The target was the TfoX N-terminal domain-containing protein from Actinomycetota.

Target sequence (possibly one domain of the protein): MDDPKAHYDEIADELVAENPEVQLGQMMGMPCIKAGGKMIAGIWEEEMVFKLPDEAVREQALALAGAHLFAPGKRGRAFKEWVQVPAAHMSEWPRFADEAVRLRSI

Starting nanobody, numbered sequentially along the chain: QVQLVEYGGGSVQAGGYLRLSCVASGSFQDIANFGWYRQAPGKERELVASIRIGGRTKYADSVKGRFTISRDNAKNTVYLQMNSLKPEDTAVYYCAAAIDFDFFSEYWGQGTQVTVSS

This is the structural model for those sequences.
């Protein structure tokens, strides 16, 4: 599977099927996954972004080559708890999606 | 605080065109994403088009090929060129923005009326 959006869609559908509090949405055309009305993951520039408030889990995601804190602007401003994970590591996306759901309440 | 002000609404005949603009001002360095939404009476607000700071766009199926979104990052302004207008395009059009340091909160304009008559 080399289509990042298709892989995202499979993950998103599985999360909704498995978790009653999870819903799909969009934010100005950005597909996203919400829990309790708040975004916990999405797909940006064909890479998944995950809210990972736990430092140990966040460090695991950041250790993947090319992963970095989410910085949607041009001037390097990044969000402390959000990690953007490249499509090269899309085999890891399901694990971090599950972590984002589990960590939602932190 | 971020303020969005829409311009360019009005009335036109079917087949006509309008160009909307929205100017963002306030506390931010970049607007990571702009969107145009519309809401017809009795209907839910729907996304029409969006454009990211890097230029990537997305359109609702109902407007593809007729509407074009663009942005001028130096002026913090987003545009919506609306061609081949139909009566079904009649709505209040709203500008929305996600800023760099508060990306997960959407900011909204007050809206501008577009009316397309037969």
């Amino acid at each position: 599977m080399d289509d990042p959006k298709a892989h995202y869609d499979e993950i998103a559908d599985e999360l909704v099927a498995e978790n009653p509090e999870v819903q799909l949405g969009q934010m100005m055309g950005m597909p996203c996954i919400k829990a309790g009305g708040k975004m916990i993951a999405g797909i940006w520039e064909e890479e998944m972004v995950f809210k990972l408030p736990d430092e140990a889990v966040r460090e695991q995601a950041l250790a993947l080559a090319g992963a970095h804190l989410f910085a949607p602007g041009k001037r390097g401003r990044a969000f402390k708890e959000w990690v953007q994970v490249p499509a090269a590591h899309m085999s890891e996306w399901p694990r971090f999606a599950d972590e984002a759901v589990r960590l939602r309440s932190i | 605080q971020v303020q969005l002000v829409e311009y360019g609404g009005g009335s036109v005949q079917a087949g006509g065109y309008l160009r909307l603009s929205c100017v963002a001002s306030g506390s931010f360095q970049d607007i990571a994403n702009f969107g145009w939404y519309r809401q017809a009476p009795g209907k839910e607000r729907e996304l029409v088009a969006s454009i990211r700071i890097g230029g990537r766009t997305k359109y609702a199926d109902s407007v593809k090929g007729r509407f074009t979104i663009s942005r001028d990052n130096a002026k913090n302004t987003v545009y919506l060129q609306m061609n081949s207008l139909k009566p079904e395009d009649t709505a209040v059009y709203y500008c929305a923005a996600a800023i760099d340091f508060d990306f997960f909160s959407e900011y909204w304009g007050q809206g501008t009326q577009v009316t397309v008559s037969s």

Every structure and binding effect described here was computed, not measured.

The first variant swapped K to L at position 58, in the binder's CDR2, and was predicted to benefit binding relative to the starting design. The lysine had rested against the target's G29 and hydrogen-bonded to its backbone, whereas the leucine only grazed it. Losing contact did not explain the gain, but the design with L58 became the baseline.

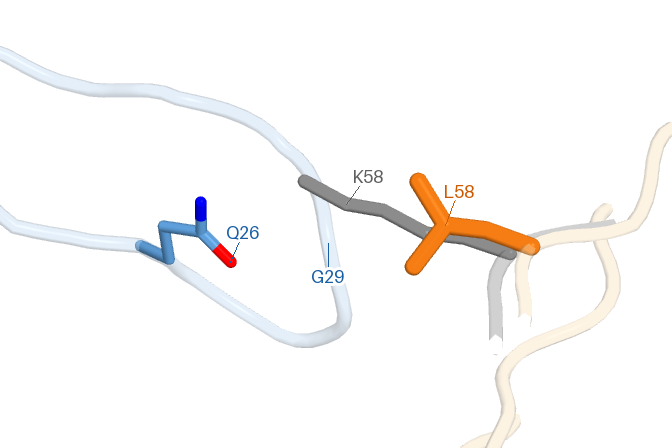
K to L at position 58 beside target Q26 and G29, with the old side chain gray, the new one orange and target residues blue, as in all close-ups. These views use one predicted model apiece and draw its polar contacts as dashes; the text goes by what most predictions agree on, which may be fewer bonds.

For D to Y at position 100, in CDR3, the computed call was a large loss. The aspartate had lain against the target's G76, and with tyrosine no reliable complex emerged. A small acid may have suited this lysine- and arginine-rich loop better than a bulky ring.

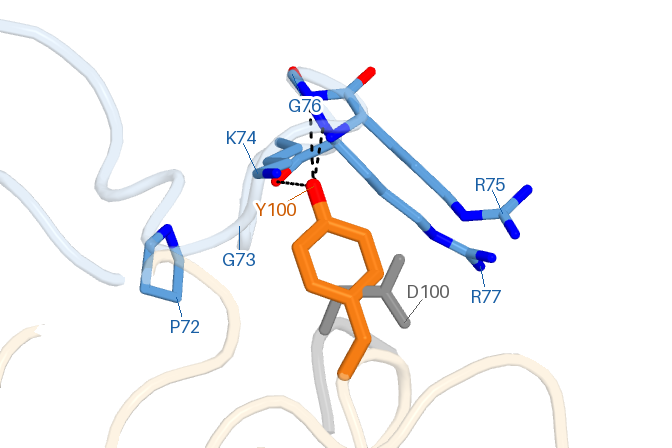
D to Y at position 100, with the target loop from P72 to R77.

Swapping I to Y at position 53, in CDR2, sharply weakened predicted binding. The isoleucine had leaned on the target's K74, whose long hydrocarbon stem can partner a nonpolar side chain. The tyrosine variant could not be docked with confidence, so its contacts remained unknown.

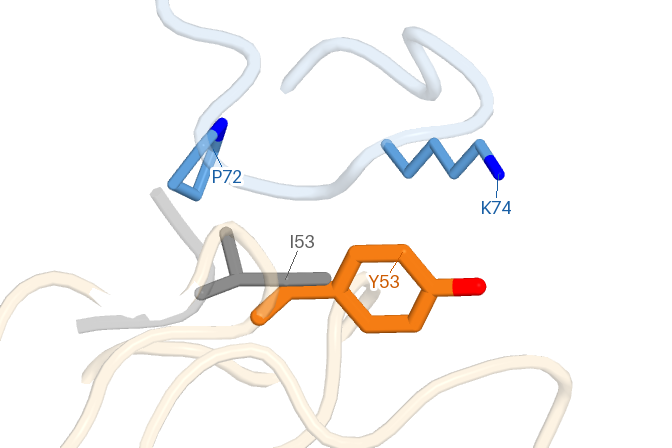
I to Y at position 53, near target P72 and K74.

With N to Y at position 33 and G to L at position 35, both in CDR1, the binder was expected to grip far more loosely than the baseline. N33 had packed against the target's M28 and hydrogen-bonded to its backbone, while G35 sat just within reach of it. The new binding arrangement was uncertain. Either larger side chain might have crowded the methionine.

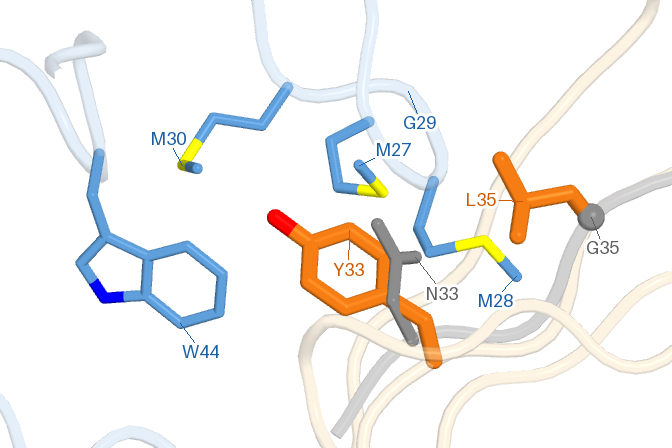
N to Y at position 33 and G to L at position 35, with target M27 to M30 and W44.

Carrying A to L at position 98, in CDR3, the binder formed a much weaker modelled interaction. Leucine pressed against the target's M27 and M28, which alanine had only brushed, and other contacts appeared, including binder F104 with M27. However, binder F103 lost M27, and binder D30 lost its salt bridge to target R75. The added bulk may have unsettled its neighbours.

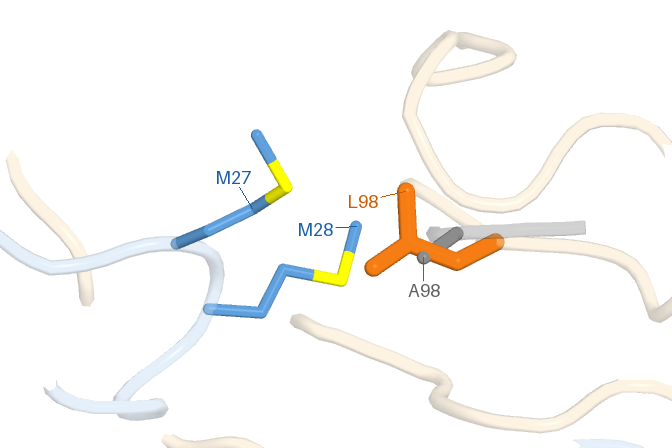
A to L at position 98, beside target M27 and M28.

Combining S to D at position 50 with F to V at position 101 was predicted to be highly detrimental. In CDR2, S50 had touched the target's M28 and hydrogen-bonded to its backbone; in CDR3, F101 had lain against target R77. No dependable structure resulted. Burying a charge beside methionine could be costly, though the two swaps were not separated.

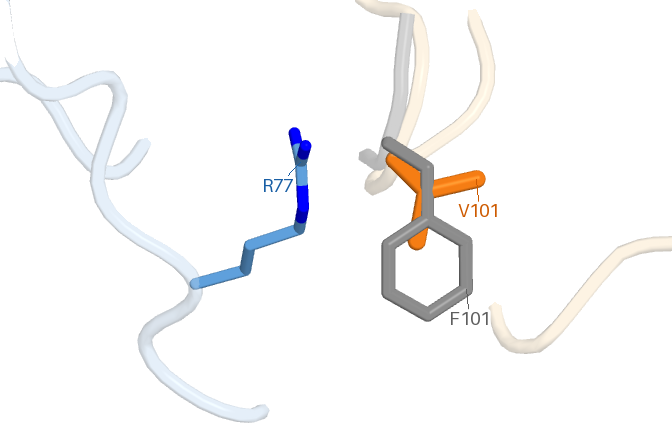
F to V at position 101, near target R77.

The prediction for R to S at position 52, together with E to S at position 106, was a loss. In CDR2, S52 still touched the target's W44, but a hydrogen bond replaced the arginine's salt bridge to target E45. In CDR3, E106 had packed against target M27 and M28, while serine scarcely reached M28. Lost charge pairing, lost reach or both could have been responsible.

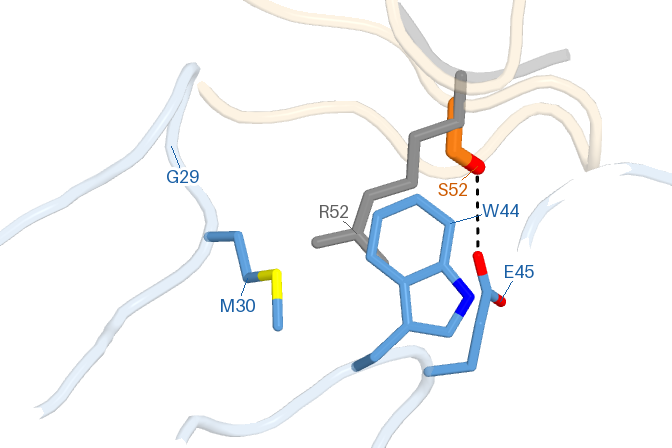
R to S at position 52, with target G29, M30, W44 and E45.

Swapping F to Y at both positions 34 and 104 greatly weakened computed binding and left the docking unresolved. F34, in CDR1, had been marginal to the target's M28, but F104, in CDR3, had nestled among target M39, F70, F79 and W82. Such a greasy site might poorly accommodate a hydroxyl, although the swap at 34 could equally have disturbed the nanobody's fold.

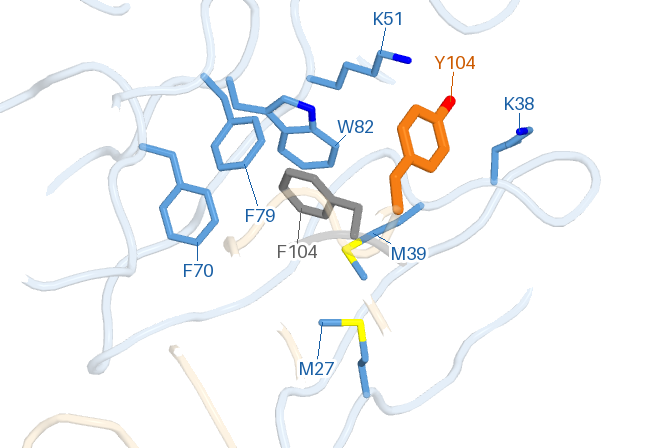
F to Y at position 104, with the variant laid onto the earlier design's pose near target M39, F70, F79 and W82.

After F to Y at position 101, the binder was expected to grip about as tightly as the baseline. The ring gave up the target's R77 and only skimmed F79, while binder L58 settled against target G29. This suggested that packing against R77 was dispensable. The baseline kept F101.

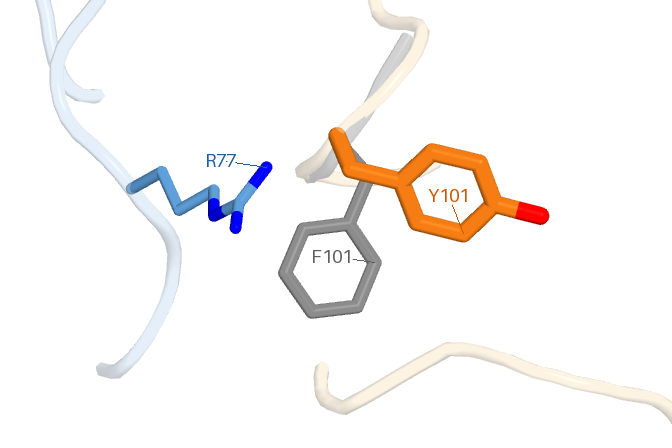
F to Y at position 101, near target R77.

With G to I at position 35, the modelled interaction was far weaker than the baseline's. Glycine had sat at the fringe of the target's M28, and isoleucine yielded no trustworthy complex. Along with the earlier leucine variant, this suggested that the lack of a side chain left room the methionine needed.

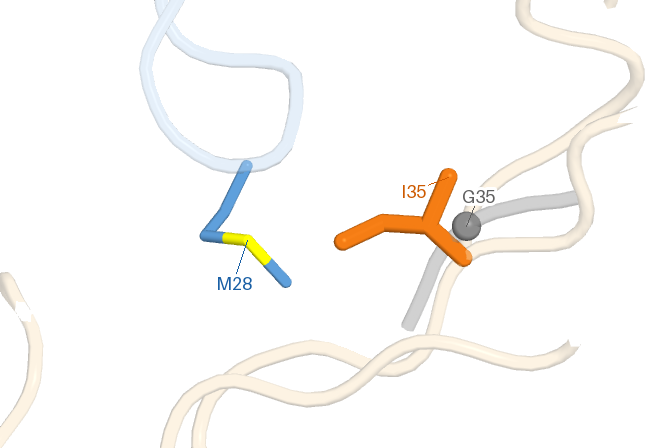
G to I at position 35, beside target M28.

Pairing S to Y at position 50 with R to N at position 52 was predicted to harm binding badly. The swaps removed the serine that bonded to the target's M28 backbone and the arginine that paired with its E45. With no credible docking to inspect, crowding and lost charge both remained possible causes.

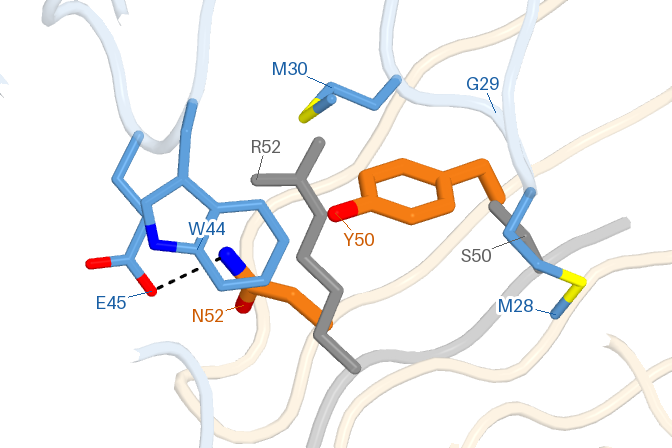
S to Y at position 50 and R to N at position 52, with target M28, W44 and E45.

For N to L at position 33, the computed call was a gain. Leucine gave up the asparagine's hydrogen bond to the target's M28 backbone but kept the packing. A similarly sized, nonpolar side chain probably suited the methionine better. L33 joined L58 in the baseline.

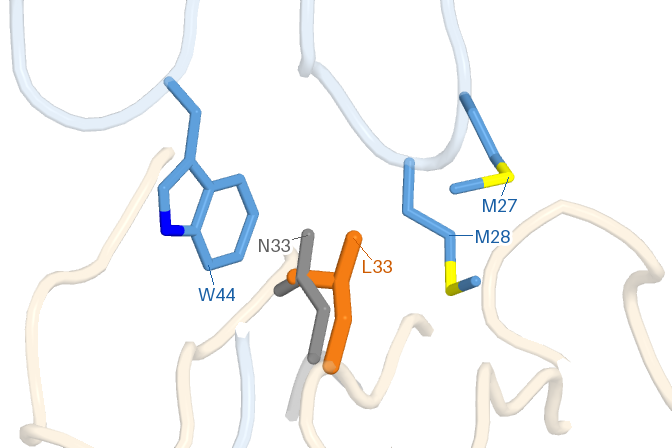
N to L at position 33, with target M27, M28 and W44.

On this baseline, D to Y at position 100 sharply weakened predicted binding. The aspartate had hovered near the target's P72, G73, R77 and F79. Tyrosine packed against R77 and hydrogen-bonded to the backbone of target A78, while binder D30 lost its bond to the backbone of target K74. The new contacts apparently did not compensate for replacing the small acid.

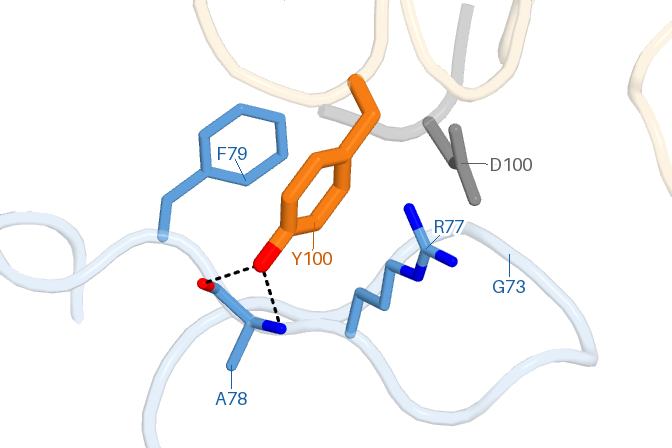
D to Y at position 100, with target G73, R77, A78 and F79.

With F to W at both positions 103 and 104, the binder was expected to hold on far more loosely. F103 had been surrounded by the target's M27, M30, W44, F70, P72 and F79, but W103 found no stable partner. W104 left the aromatic cluster and only grazed target M27 and M39. Binder L33 and A98 picked up target W44 and M27, respectively, yet the larger rings, taken together, seemed not to fit.

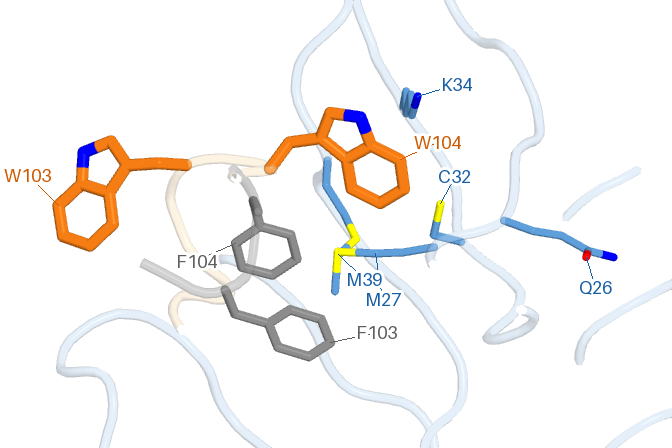
F to W at positions 103 and 104, with the old binder laid onto the new pose near target Q26, M27 and M39.

Carrying I to Y at position 53, now alongside L33, the binder formed a weaker modelled interaction than the baseline. Tyrosine lay against the target's K74 just as isoleucine had, so the contacts offered no clear explanation.

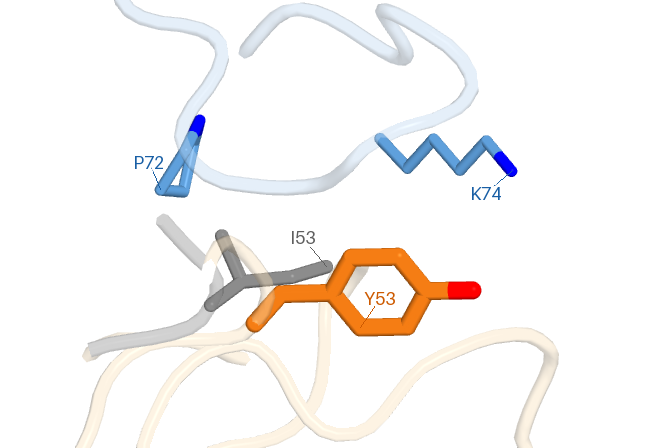
I to Y at position 53, beside target P72 and K74.

Swapping A to M at position 32 and G to S at position 54 was predicted to be beneficial. In CDR1, methionine kept the alanine's contact with the target's P72; in CDR2, serine made no lasting contact where glycine had brushed target K74. Binder Q29 gained a hydrogen bond to target R75, and binder L33 reached target W44. Meanwhile, binder D30 lost its packing and salt bridge with R75, and binder I53 left K74. The longer methionine may have covered the proline better, but neither swap was tested alone. Both entered the baseline.

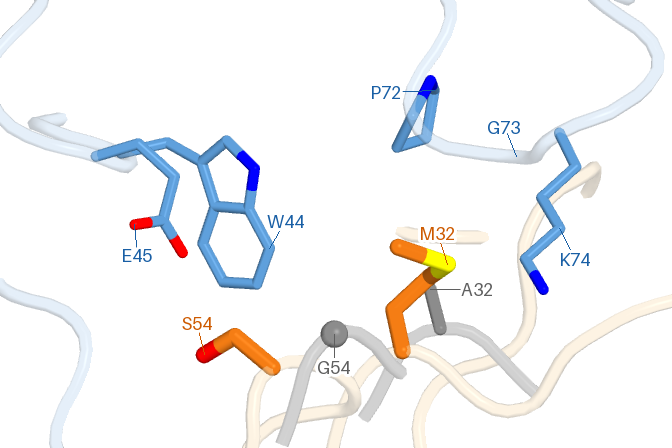
A to M at position 32 and G to S at position 54, with target W44, E45 and P72 to K74.

The computed call for D to Y at position 100 on the updated baseline was a large loss. Aspartate had only skirted the target's P72, G73 and F79. Tyrosine packed against target G73 and R77 and hydrogen-bonded to the backbones of R77 and A78, while binder L58 regained target G29. The added contacts did not account for the drop, which perhaps reflected the missing negative charge near a basic loop.

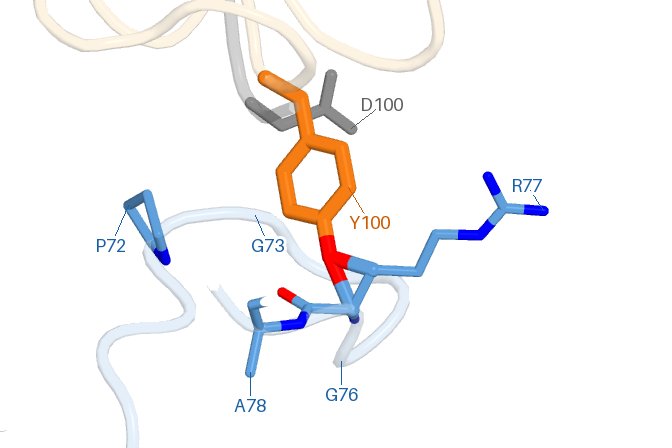
D to Y at position 100, with target P72, G73, G76, R77 and A78.

The best design overall carried M32, L33, S54 and L58. It was predicted to bind far better than the starting nanobody, with moderate confidence in the modelled interface.

Final sequence: QVQLVEYGGGSVQAGGYLRLSCVASGSFQDIMLFGWYRQAPGKERELVASIRISGRTLYADSVKGRFTISRDNAKNTVYLQMNSLKPEDTAVYYCAAAIDFDFFSEYWGQGTQVTVSS

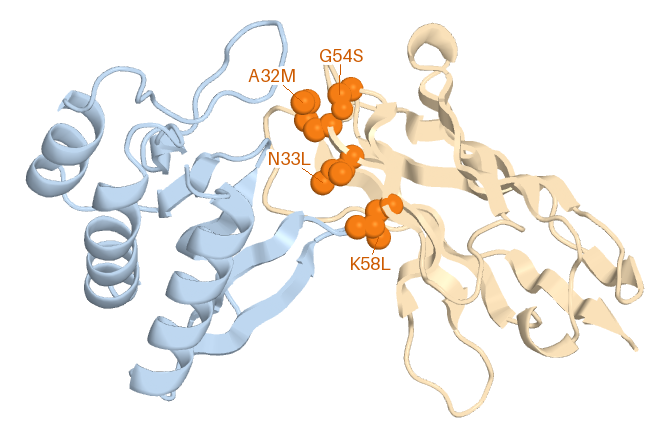
The whole final complex, with the target pale blue, the binder pale orange and side chains that differ from the start as orange spheres.

The predictions favored a binder that met this target's methionines and aromatics with closely fitting nonpolar groups. Phenylalanines at binder positions 103 and 104 filled the surface formed by target M27, M30, M39, W44, F70, P72, F79 and W82. Binder L33, Y37, L47, S50 and A96 enclosed target M28, with Y37 and S50 also hydrogen-bonding to its backbone. Around the edge, binder R52 and R56 supplied positive charges for target E45 and E46, while binder M32 met target P72, Q29 bonded to R75, and E106 lay against M27. Leucine was preferred to lysine at binder position 58.

The predictions disfavored bulk at binder positions 35 and 98, and tyrosine at 53 or 100. Replacing S50, R52, F103, F104 or E106 also looked risky, although that evidence came only from paired swaps. Throughout, a good fit appeared to matter more than extra contacts.